The target was a universal stress protein family protein from Algoriphagus, or possibly one domain of it.

Target sequence: MAKTILIPTDFTVESLNLAKTALENNSNTTEKLRIILVYGQWTSSSITELLFYSKGQILEVLENEEFKCSCKMLLAKYESIIDQMSIDIFSGTNQNAFENYLEGNKVTEAYIPRNYKLKLKNRNSFNLIPFFTKSKTQLFEVNWNTVSLENSENQKNEISSLFFTHGQIAH

The binder was a 68-residue minibinder with this starting sequence: QDEFLDFLMTMDEEELKEDADEFLDFLEKLLKRYANEKGSYIYKFFKKEYKKSKKLFKKVLKKKKEKN

Predicted complex (target, then binder):
């Protein structure tokens, strides 16, 4: 049976340690995994702004080439167990909306950082972690090299760091 | 400060050699996968990462030898 795994992202290479850990935790799977990388972004309620924005346009603004290349690296490394890796925007305002999002996407488990603080890119971005922690889904907390967490602002060798860093699931 | 370099300095030398070889071999496979689009951002990105990483591993391994 295929699993759908939900993972918050901040469009940084370092945050992909969550995805890498989830893939490694499921390395013995007999069925392929569907990975959803999700970002919290409020959409405007203005009629004018709604006419000019779609989910795809929001993602184009938020994504960057380094993040996309790093996702392709993970897809290549774990291609035997990945069915799909996709990036999504959650724009709900309350826990019930998040529970409906989980159910609608058939999410079976989620991975969140224990110490790493997911970055917010603009004023309309919001922290998804409280929604994860209050959710009914099976939740894994992940920690990785504290040096990377403390000083990641100017990390120069992000892809090699991602490759060498191994996440630890907290129990 | 280069925290990743500091991390690599904490690794066992033989473990570092093995993991570095594995990573560079993996990047070589990626470069071959994208070899028909050498002008693309993705090919150039992996090529740059390959060169950067190779230099970094050589530097770290040299520093480890000097400490011994």
């Amino acid at each position: 049976m295929a699993k759908t795994i939900l993972i918050p992202t901040d469009f940084t290479v370092e945050s992909l340690n969550l995805a890498k850990t989830a893939l490694e935790n499921n390395s013995n799977t007999t069925e392929k995994l569907r990975i959803i990388l999700v970002y919290g972004q409020w959409t405007s309620s203005s009629i004018t702004e709604l006419l000019f924005y779609s989910k795809g346009q929001i993602l184009e603004v938020l994504e960057n080439e380094e993040f996309k290349c790093s996702c392709k690296m993970l897809l290549a490394k774990y291609e035997s167990i990945i069915d799909q890796m996709s990036i999504d925007i959650f724009s709900g305002t309350n826990q019930n909306a998040f529970e409906n999002y989980l159910e609608g996407n058939k999410v079976t488990e989620a991975y969140i950082p224990r110490n790493y603080k997911l970055k917010l890119k603009n004023r309309n971005s919001f922290n998804l972690i409280p929604f994860f922690t209050k959710s009914k889904t099976q939740l894994f907390e992940v920690n990785w090299n504290t040096v990377s967490l403390e000083n990641s602002e100017n990390q120069k060798n992000e892809i090699s760091s991602l490759f060498f860093t191994h996440g630890q699931i907290a129990h | 400060q280069d925290e990743f370099l500091d991390f690599l300095m904490t690794m066992d030398e033989e473990e570092l050699k093995e993991d570095a070889d594995e990573f560079l071999d993996f990047l070589e496979k990626l470069l071959k996968r994208y070899a028909n689009e050498k002008g693309s951002y993705i090919y150039k990105f992996f090529k740059k990462e390959y060169k950067k990483s190779k230099k970094l591993f050589k530097k770290v391994l040299k520093k480890k030898k000097e400490k011994n």

The site on the target comprised a helical stretch from E65 to K77, a second from I159 to F164, and nearby loops. Three binder helices lay against it. All structures and outcomes here were computed, with each effect inferred by comparing predicted interfaces, and nothing was measured. Each step altered the current lead, the best design up to that point, and was judged against it.

The first step was K52D, in binder helix 3, where the lysine had made a hydrogen bond to the backbone of target K156. The variant ranked better and became the current lead. The aspartate only grazed target K156 and N157, so the gain may have been electrostatic, with a negative charge replacing a positive one beside a target lysine.

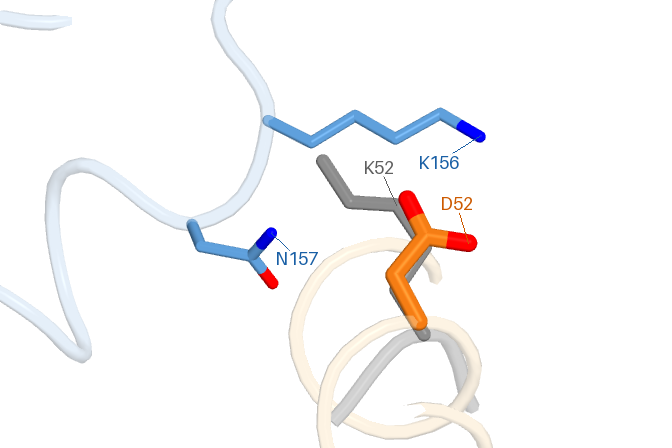
Close-up of K52D with target K156 and N157, showing the old side chain in gray, the new one in orange and target residues in blue. These views use one predicted model apiece and draw its polar contacts as dashes; the description keeps to bonds found in a majority of the models.

F45I, also in helix 3, replaced a ring that had rested on target E66, C69 and I159. Predicted affinity increased, and the change was kept. The isoleucine lay against target E65, E66 and C69, while binder Y41 gained target K68 and binder E49 reached target N157 and the backbone of S160. A more compact side chain probably let the helix settle closer.

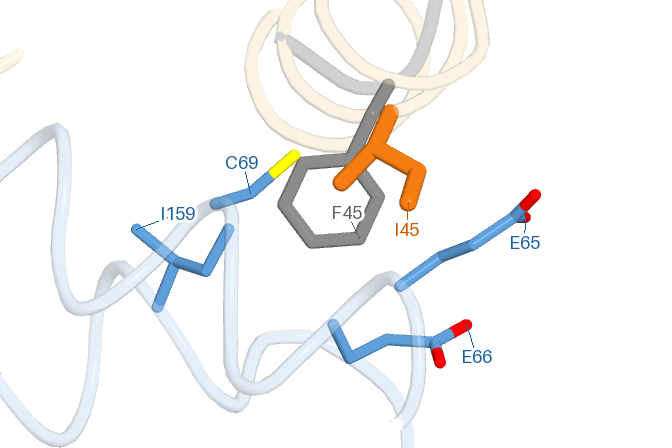
Close-up of F45I with target E65, E66, C69 and I159.

D52Q put a neutral amide in place of the aspartate that skimmed target K156 and N157. The result was inferior by the score. Glutamine made the same faint contacts, and binder F26 lost target F163. This supported the idea that the negative charge at position 52 was useful.

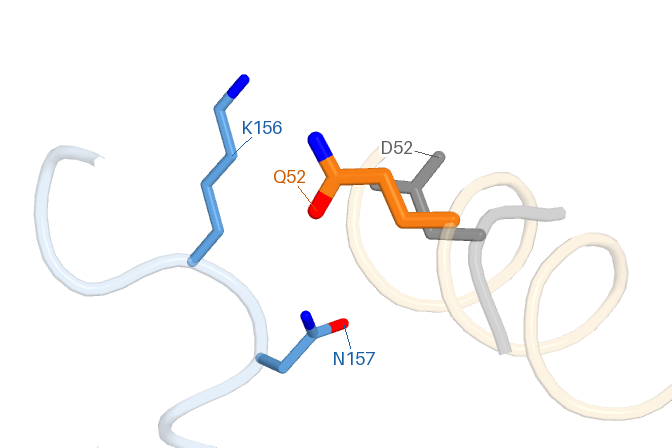
Close-up of D52Q with target K156 and N157.

In helix 2, L16P exchanged a leucine that had only brushed target F164. The variant was expected to be a much weaker binder. Proline had no stable contact with the target, and binder F4 came away from target N157, S160 and S161. Proline cannot donate a backbone hydrogen bond and may have distorted the fold that positioned helix 1.

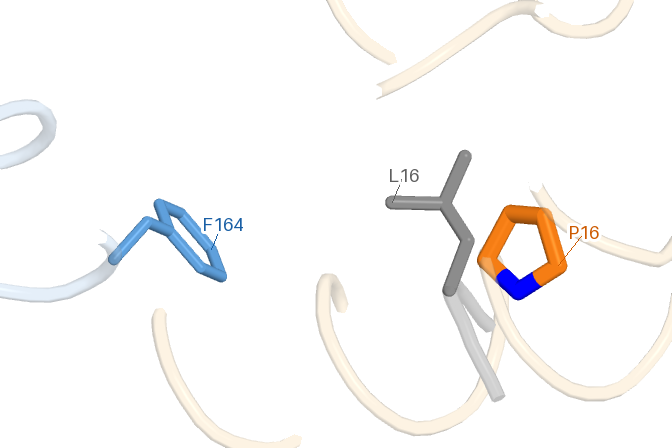
Close-up of L16P with target F164.

F7D introduced a charge into helix 1, where the phenylalanine had marginal contact with target F164. It ranked worse. The aspartate held no lasting contact, binder M11 lost target F164, and binder F23 lost target I159. The ring had likely helped organize the nonpolar cluster around target F164, a role for which a carboxylate is poorly suited.

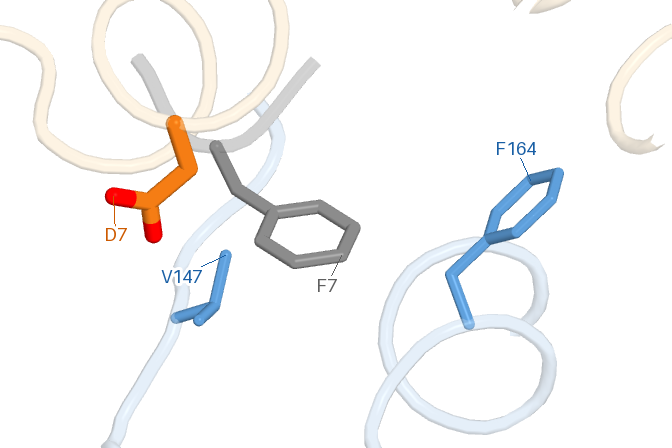
Close-up of F7D with target V147 and F164.

D52K restored the original lysine in place of the aspartate at the edge of target K156 and N157. Predicted affinity decreased sharply. The lysine hardly met those residues, and although binder E22 gained a salt bridge to target K77, binder F23, E49 and S53 lost contacts with target I159, N157 and S160, respectively. Both lysine and glutamine had now trailed aspartate, consistent with a preference for negative charge near target K156.

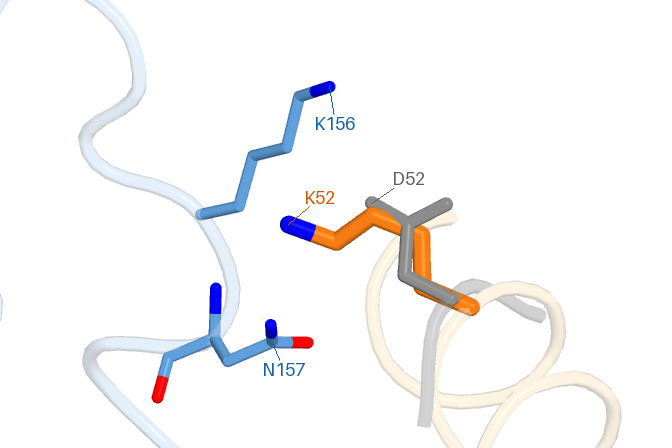
Close-up of D52K with target K156 and N157.

Y34Q removed a helix 2 ring that had been in light contact with target K72. The change was predicted to be very damaging. Glutamine found no steady partner on the target, binder F26 lost target F163, and binder Y41 lost target K68. So faint an original contact hardly explained the penalty, and the tyrosine may also have braced the binder's helices.

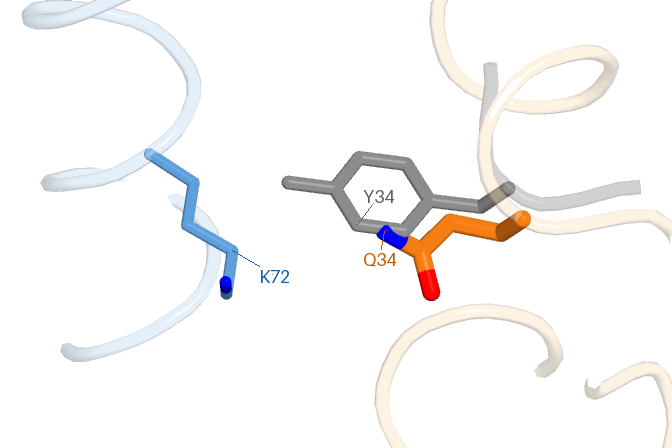
Close-up of Y34Q with target K72.

F4Y added a hydroxyl to the helix 1 ring that sat against target N157, S160, S161 and F164. This design ranked worse. Tyrosine kept those partners, added target V147 and formed hydrogen bonds with target S160, including its backbone, while binder M11 lost target F164. The new bonds perhaps failed to repay the cost of taking a hydroxyl out of water and shifting the nearby packing.

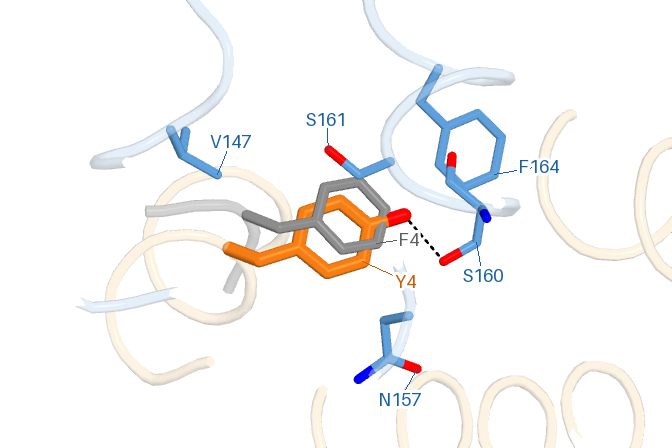
Close-up of F4Y with target V147, N157, S160, S161 and F164.

F26L altered a helix 2 residue lying on target M73, A76, K77 and F163. The variant was superior by the score and took over as the current lead. Leucine retained the same partners. Binder F4 and F7 gained target V147 and binder E3 gained target S148, though binder Y41 lost target K68. The smaller hydrophobic group seemed to fill this patch adequately while letting the binder seat itself differently.

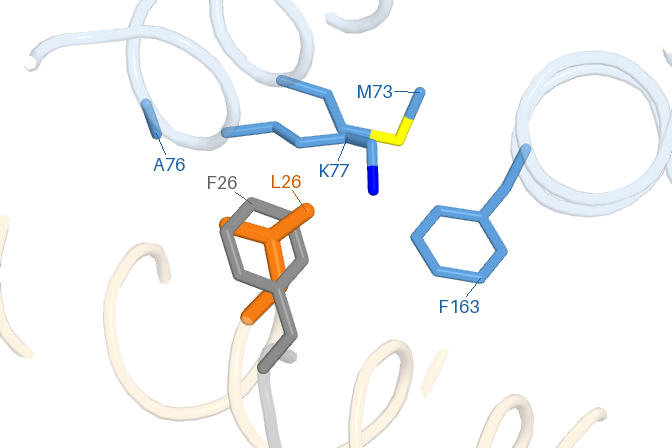
Close-up of F26L with target M73, A76, K77 and F163.

The next step combined I45V and F46W in helix 3. The isoleucine had touched target E65, E66 and C69, and the phenylalanine target C69 and I159. The pair ranked far worse. Valine reached only target C69, tryptophan lay on target C69 and K72, and binder Y34 lost K72. Too little bulk at 45 or too much at 46 could have been responsible, since neither change was tested alone.

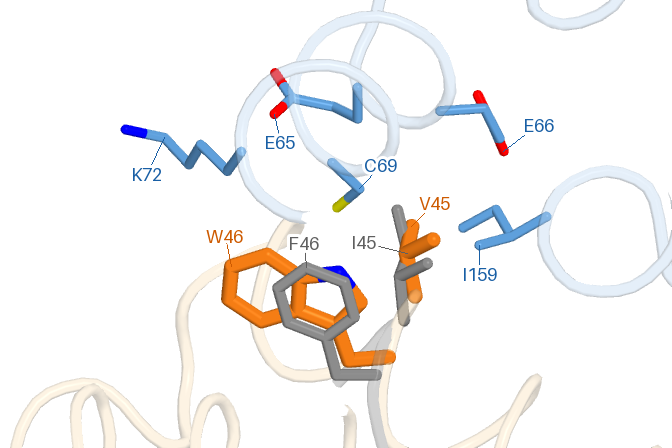
Close-up of I45V and F46W with target E65, E66, C69, K72 and I159.

F23L and K29M were made together in helix 2. The phenylalanine had nestled among target M73, I159, S160, F163 and F164, and the lysine had formed a salt bridge with target E79. Predicted affinity decreased greatly. The binder could no longer be placed reliably on the target, so no new contacts could be read. Losing the central ring was a plausible cause, but this step could not separate it from losing the charge.

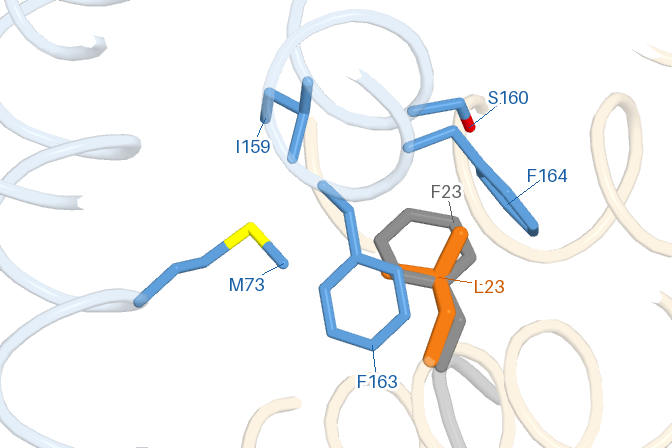
Close-up of F23L with target M73, I159, S160, F163 and F164.

F23V then changed that phenylalanine alone, in its pocket of target M73, I159, S160, F163 and F164. The design was expected to be a far weaker binder, and again its placement was uncertain. Replacing this residue was therefore enough to upset the modelled complex. A small aliphatic group probably could not bridge the target's two helical stretches as the ring had.

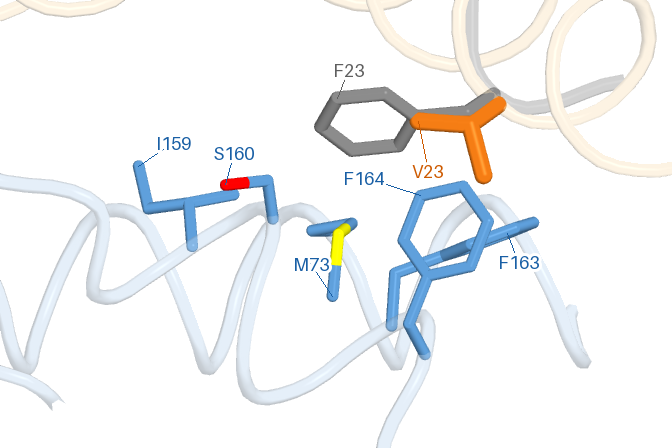
Close-up of F23V laid onto the earlier design's pose, with target M73, I159, S160, F163 and F164.

L31I swapped isomers at a helix 2 position that had no consistent contact with the target. It ranked about the same and was not adopted. Isoleucine also stayed clear of the target, while binder E3 lost target S148 and binder F46 lost target I159. Similar nonpolar bulk apparently served equally well away from the interface.

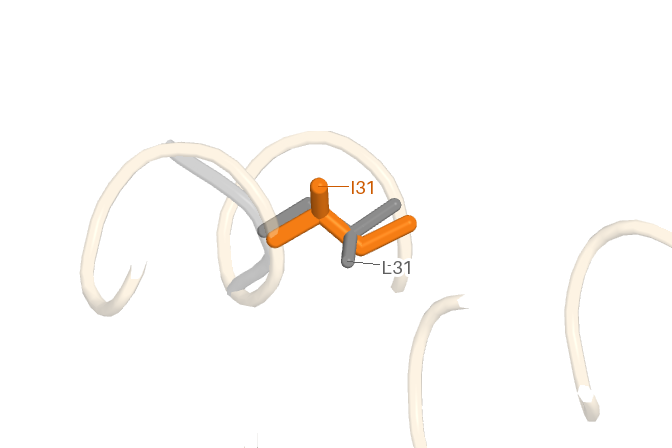
Close-up of L31I, with no target residue near enough to be drawn.

E3W, in helix 1, replaced a glutamate that had leaned on target S148 and made a hydrogen bond to it. The change was predicted to be tolerated, with no real gain, and the current lead stood. Tryptophan lay against target V147 and S161, but binder F4 and F7 both lost V147. The large ring seemed mainly to take over packing from its neighbors.

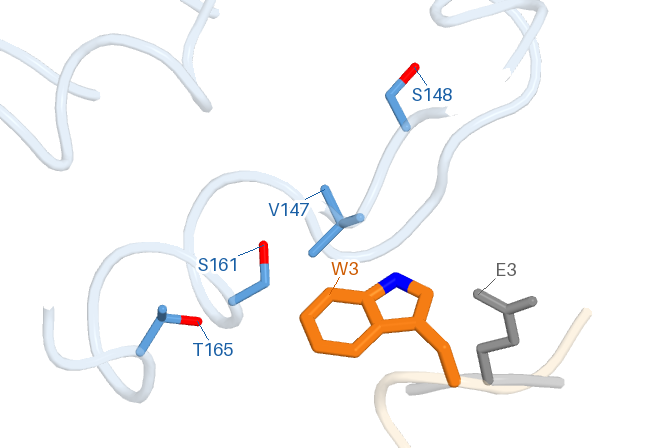
Close-up of E3W with target V147, S148, S161 and T165.

I45P placed proline in helix 3, where isoleucine had met target E65, E66 and C69. It was inferior by the score. Proline kept target E65 and C69 but missed E66, and binder Y41 regained target K68. Shorter reach and strain in the helix were both likely costs.

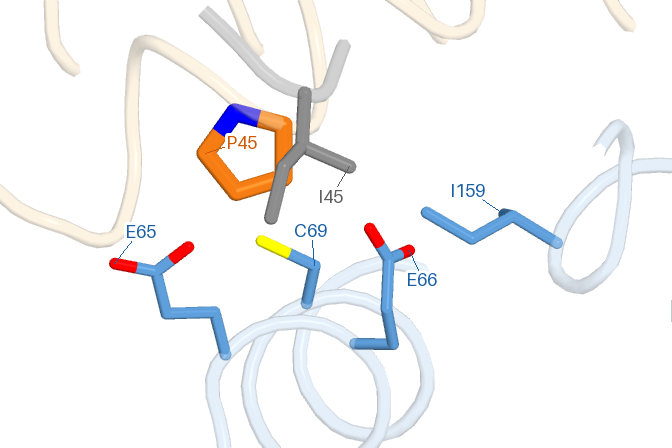
Close-up of I45P with target E65, E66, C69 and I159.

K29D reversed the charge of the helix 2 lysine paired with target E79. Predicted affinity was essentially unchanged, and the variant was set aside. The aspartate had no steady contact with the target, so the salt bridge evidently contributed little, as is common for exposed ion pairs. This also pointed to F23L as the likelier culprit in the earlier double change.

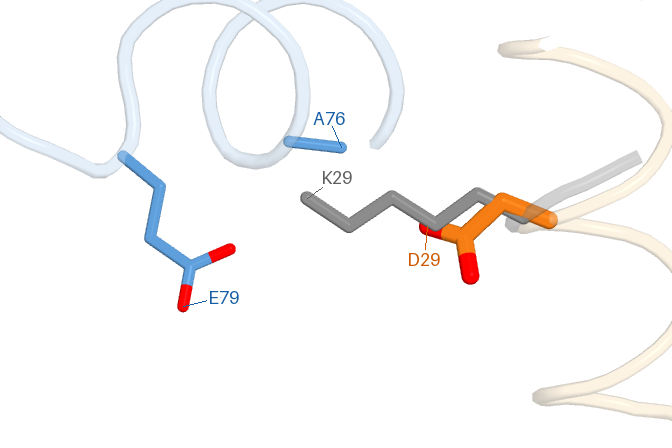
Close-up of K29D with target A76 and E79.

A20S in helix 2 and S53H in helix 3 came together. The alanine had just grazed target F164, and the serine target S160. The combination was predicted to be advantageous and became the current lead. Binder S20 remained marginal to target F164, whereas H53 rested on target S160 and formed hydrogen bonds with both N157 and S160. Binder F23 and F46 lost target I159, and binder E3 lost target S148. The histidine's longer polar reach offered a plausible explanation, but neither change was isolated.

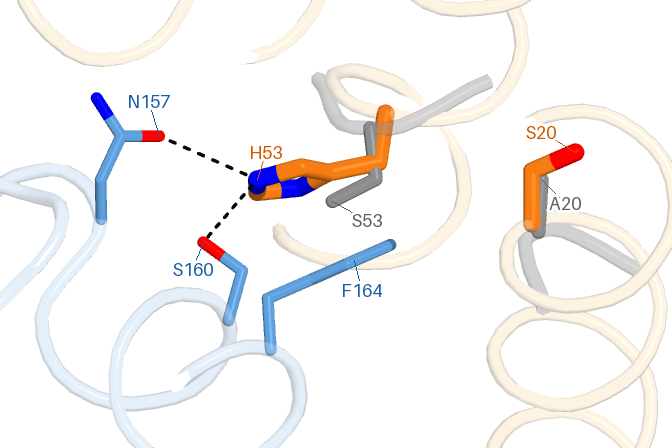
Close-up of S53H and A20S with target N157, S160 and F164.

D19E lengthened a helix 2 acid that lay against target F164. The variant ranked level with the current lead and was not kept. Glutamate retained that contact and added a hydrogen bond to target H166, while binder D2 and E3 picked up contacts along the target loop. However, binder H53 lost its bond to target N157, so gains and losses may have cancelled.

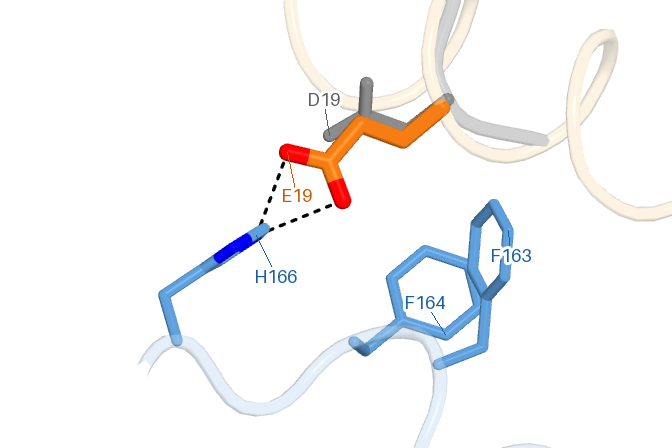
Close-up of D19E with target F163, F164 and H166.

E3P changed the helix 1 glutamate, which by then rested on target L149. The effect was predicted to be neutral, and the current lead stayed. Proline kept the contact with target L149. A helix's first turn usually accommodates proline, which probably explained the tolerance here.

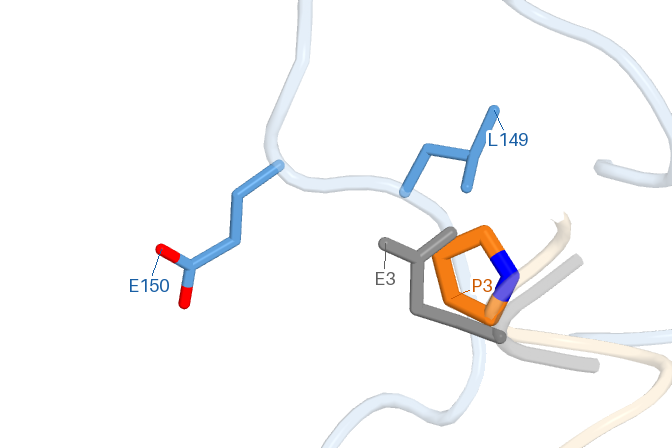
Close-up of E3P with target L149 and E150.

The best design overall was the one reached with A20S and S53H, which also carried K52D, F45I and F26L. It ranked far better than the starting design, and its interface was predicted with confidence.

Final sequence: QDEFLDFLMTMDEEELKEDSDEFLDLLEKLLKRYANEKGSYIYKIFKKEYKDHKKLFKKVLKKKKEKN

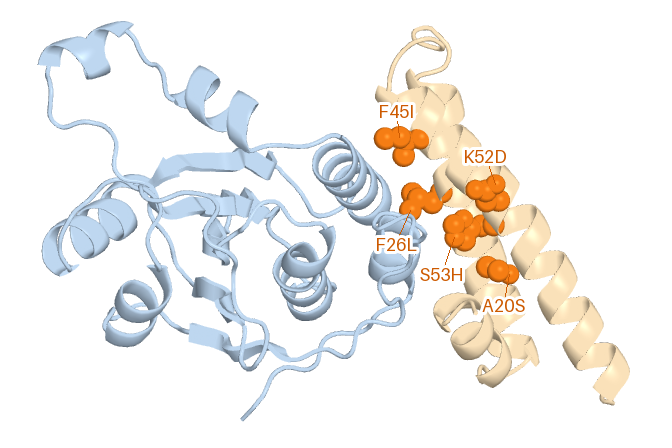
The whole final complex, with the target in pale blue, the binder in pale orange and side chains that differ from the start as orange spheres.

Taken together, the predictions favored a nonpolar core with phenylalanine at binder position 23, against target M73, S160, F163 and F164. Binder F4, F7, L8, M11 and F57 also gathered around target F164, with phenylalanine preferred over tyrosine at 4 and over aspartate at 7. Medium aliphatic side chains did better than phenylalanine at two positions: leucine at 26, over target M73, A76, K77 and F163, and isoleucine at 45, by target E65 and C69. Near target K156, N157 and S160, the predictions favored aspartate at binder position 52 and, at least alongside S20, histidine at 53.

Binder L16 and Y34 were worth retaining despite their light contacts when tested, whereas positions 3, 19, 29 and 31 accepted the changes tried without predicted benefit. The changes to avoid, by these predictions, were a smaller residue at 23, proline at 16 or 45, glutamine at 34, lysine or glutamine at 52, and valine at 45 combined with tryptophan at 46.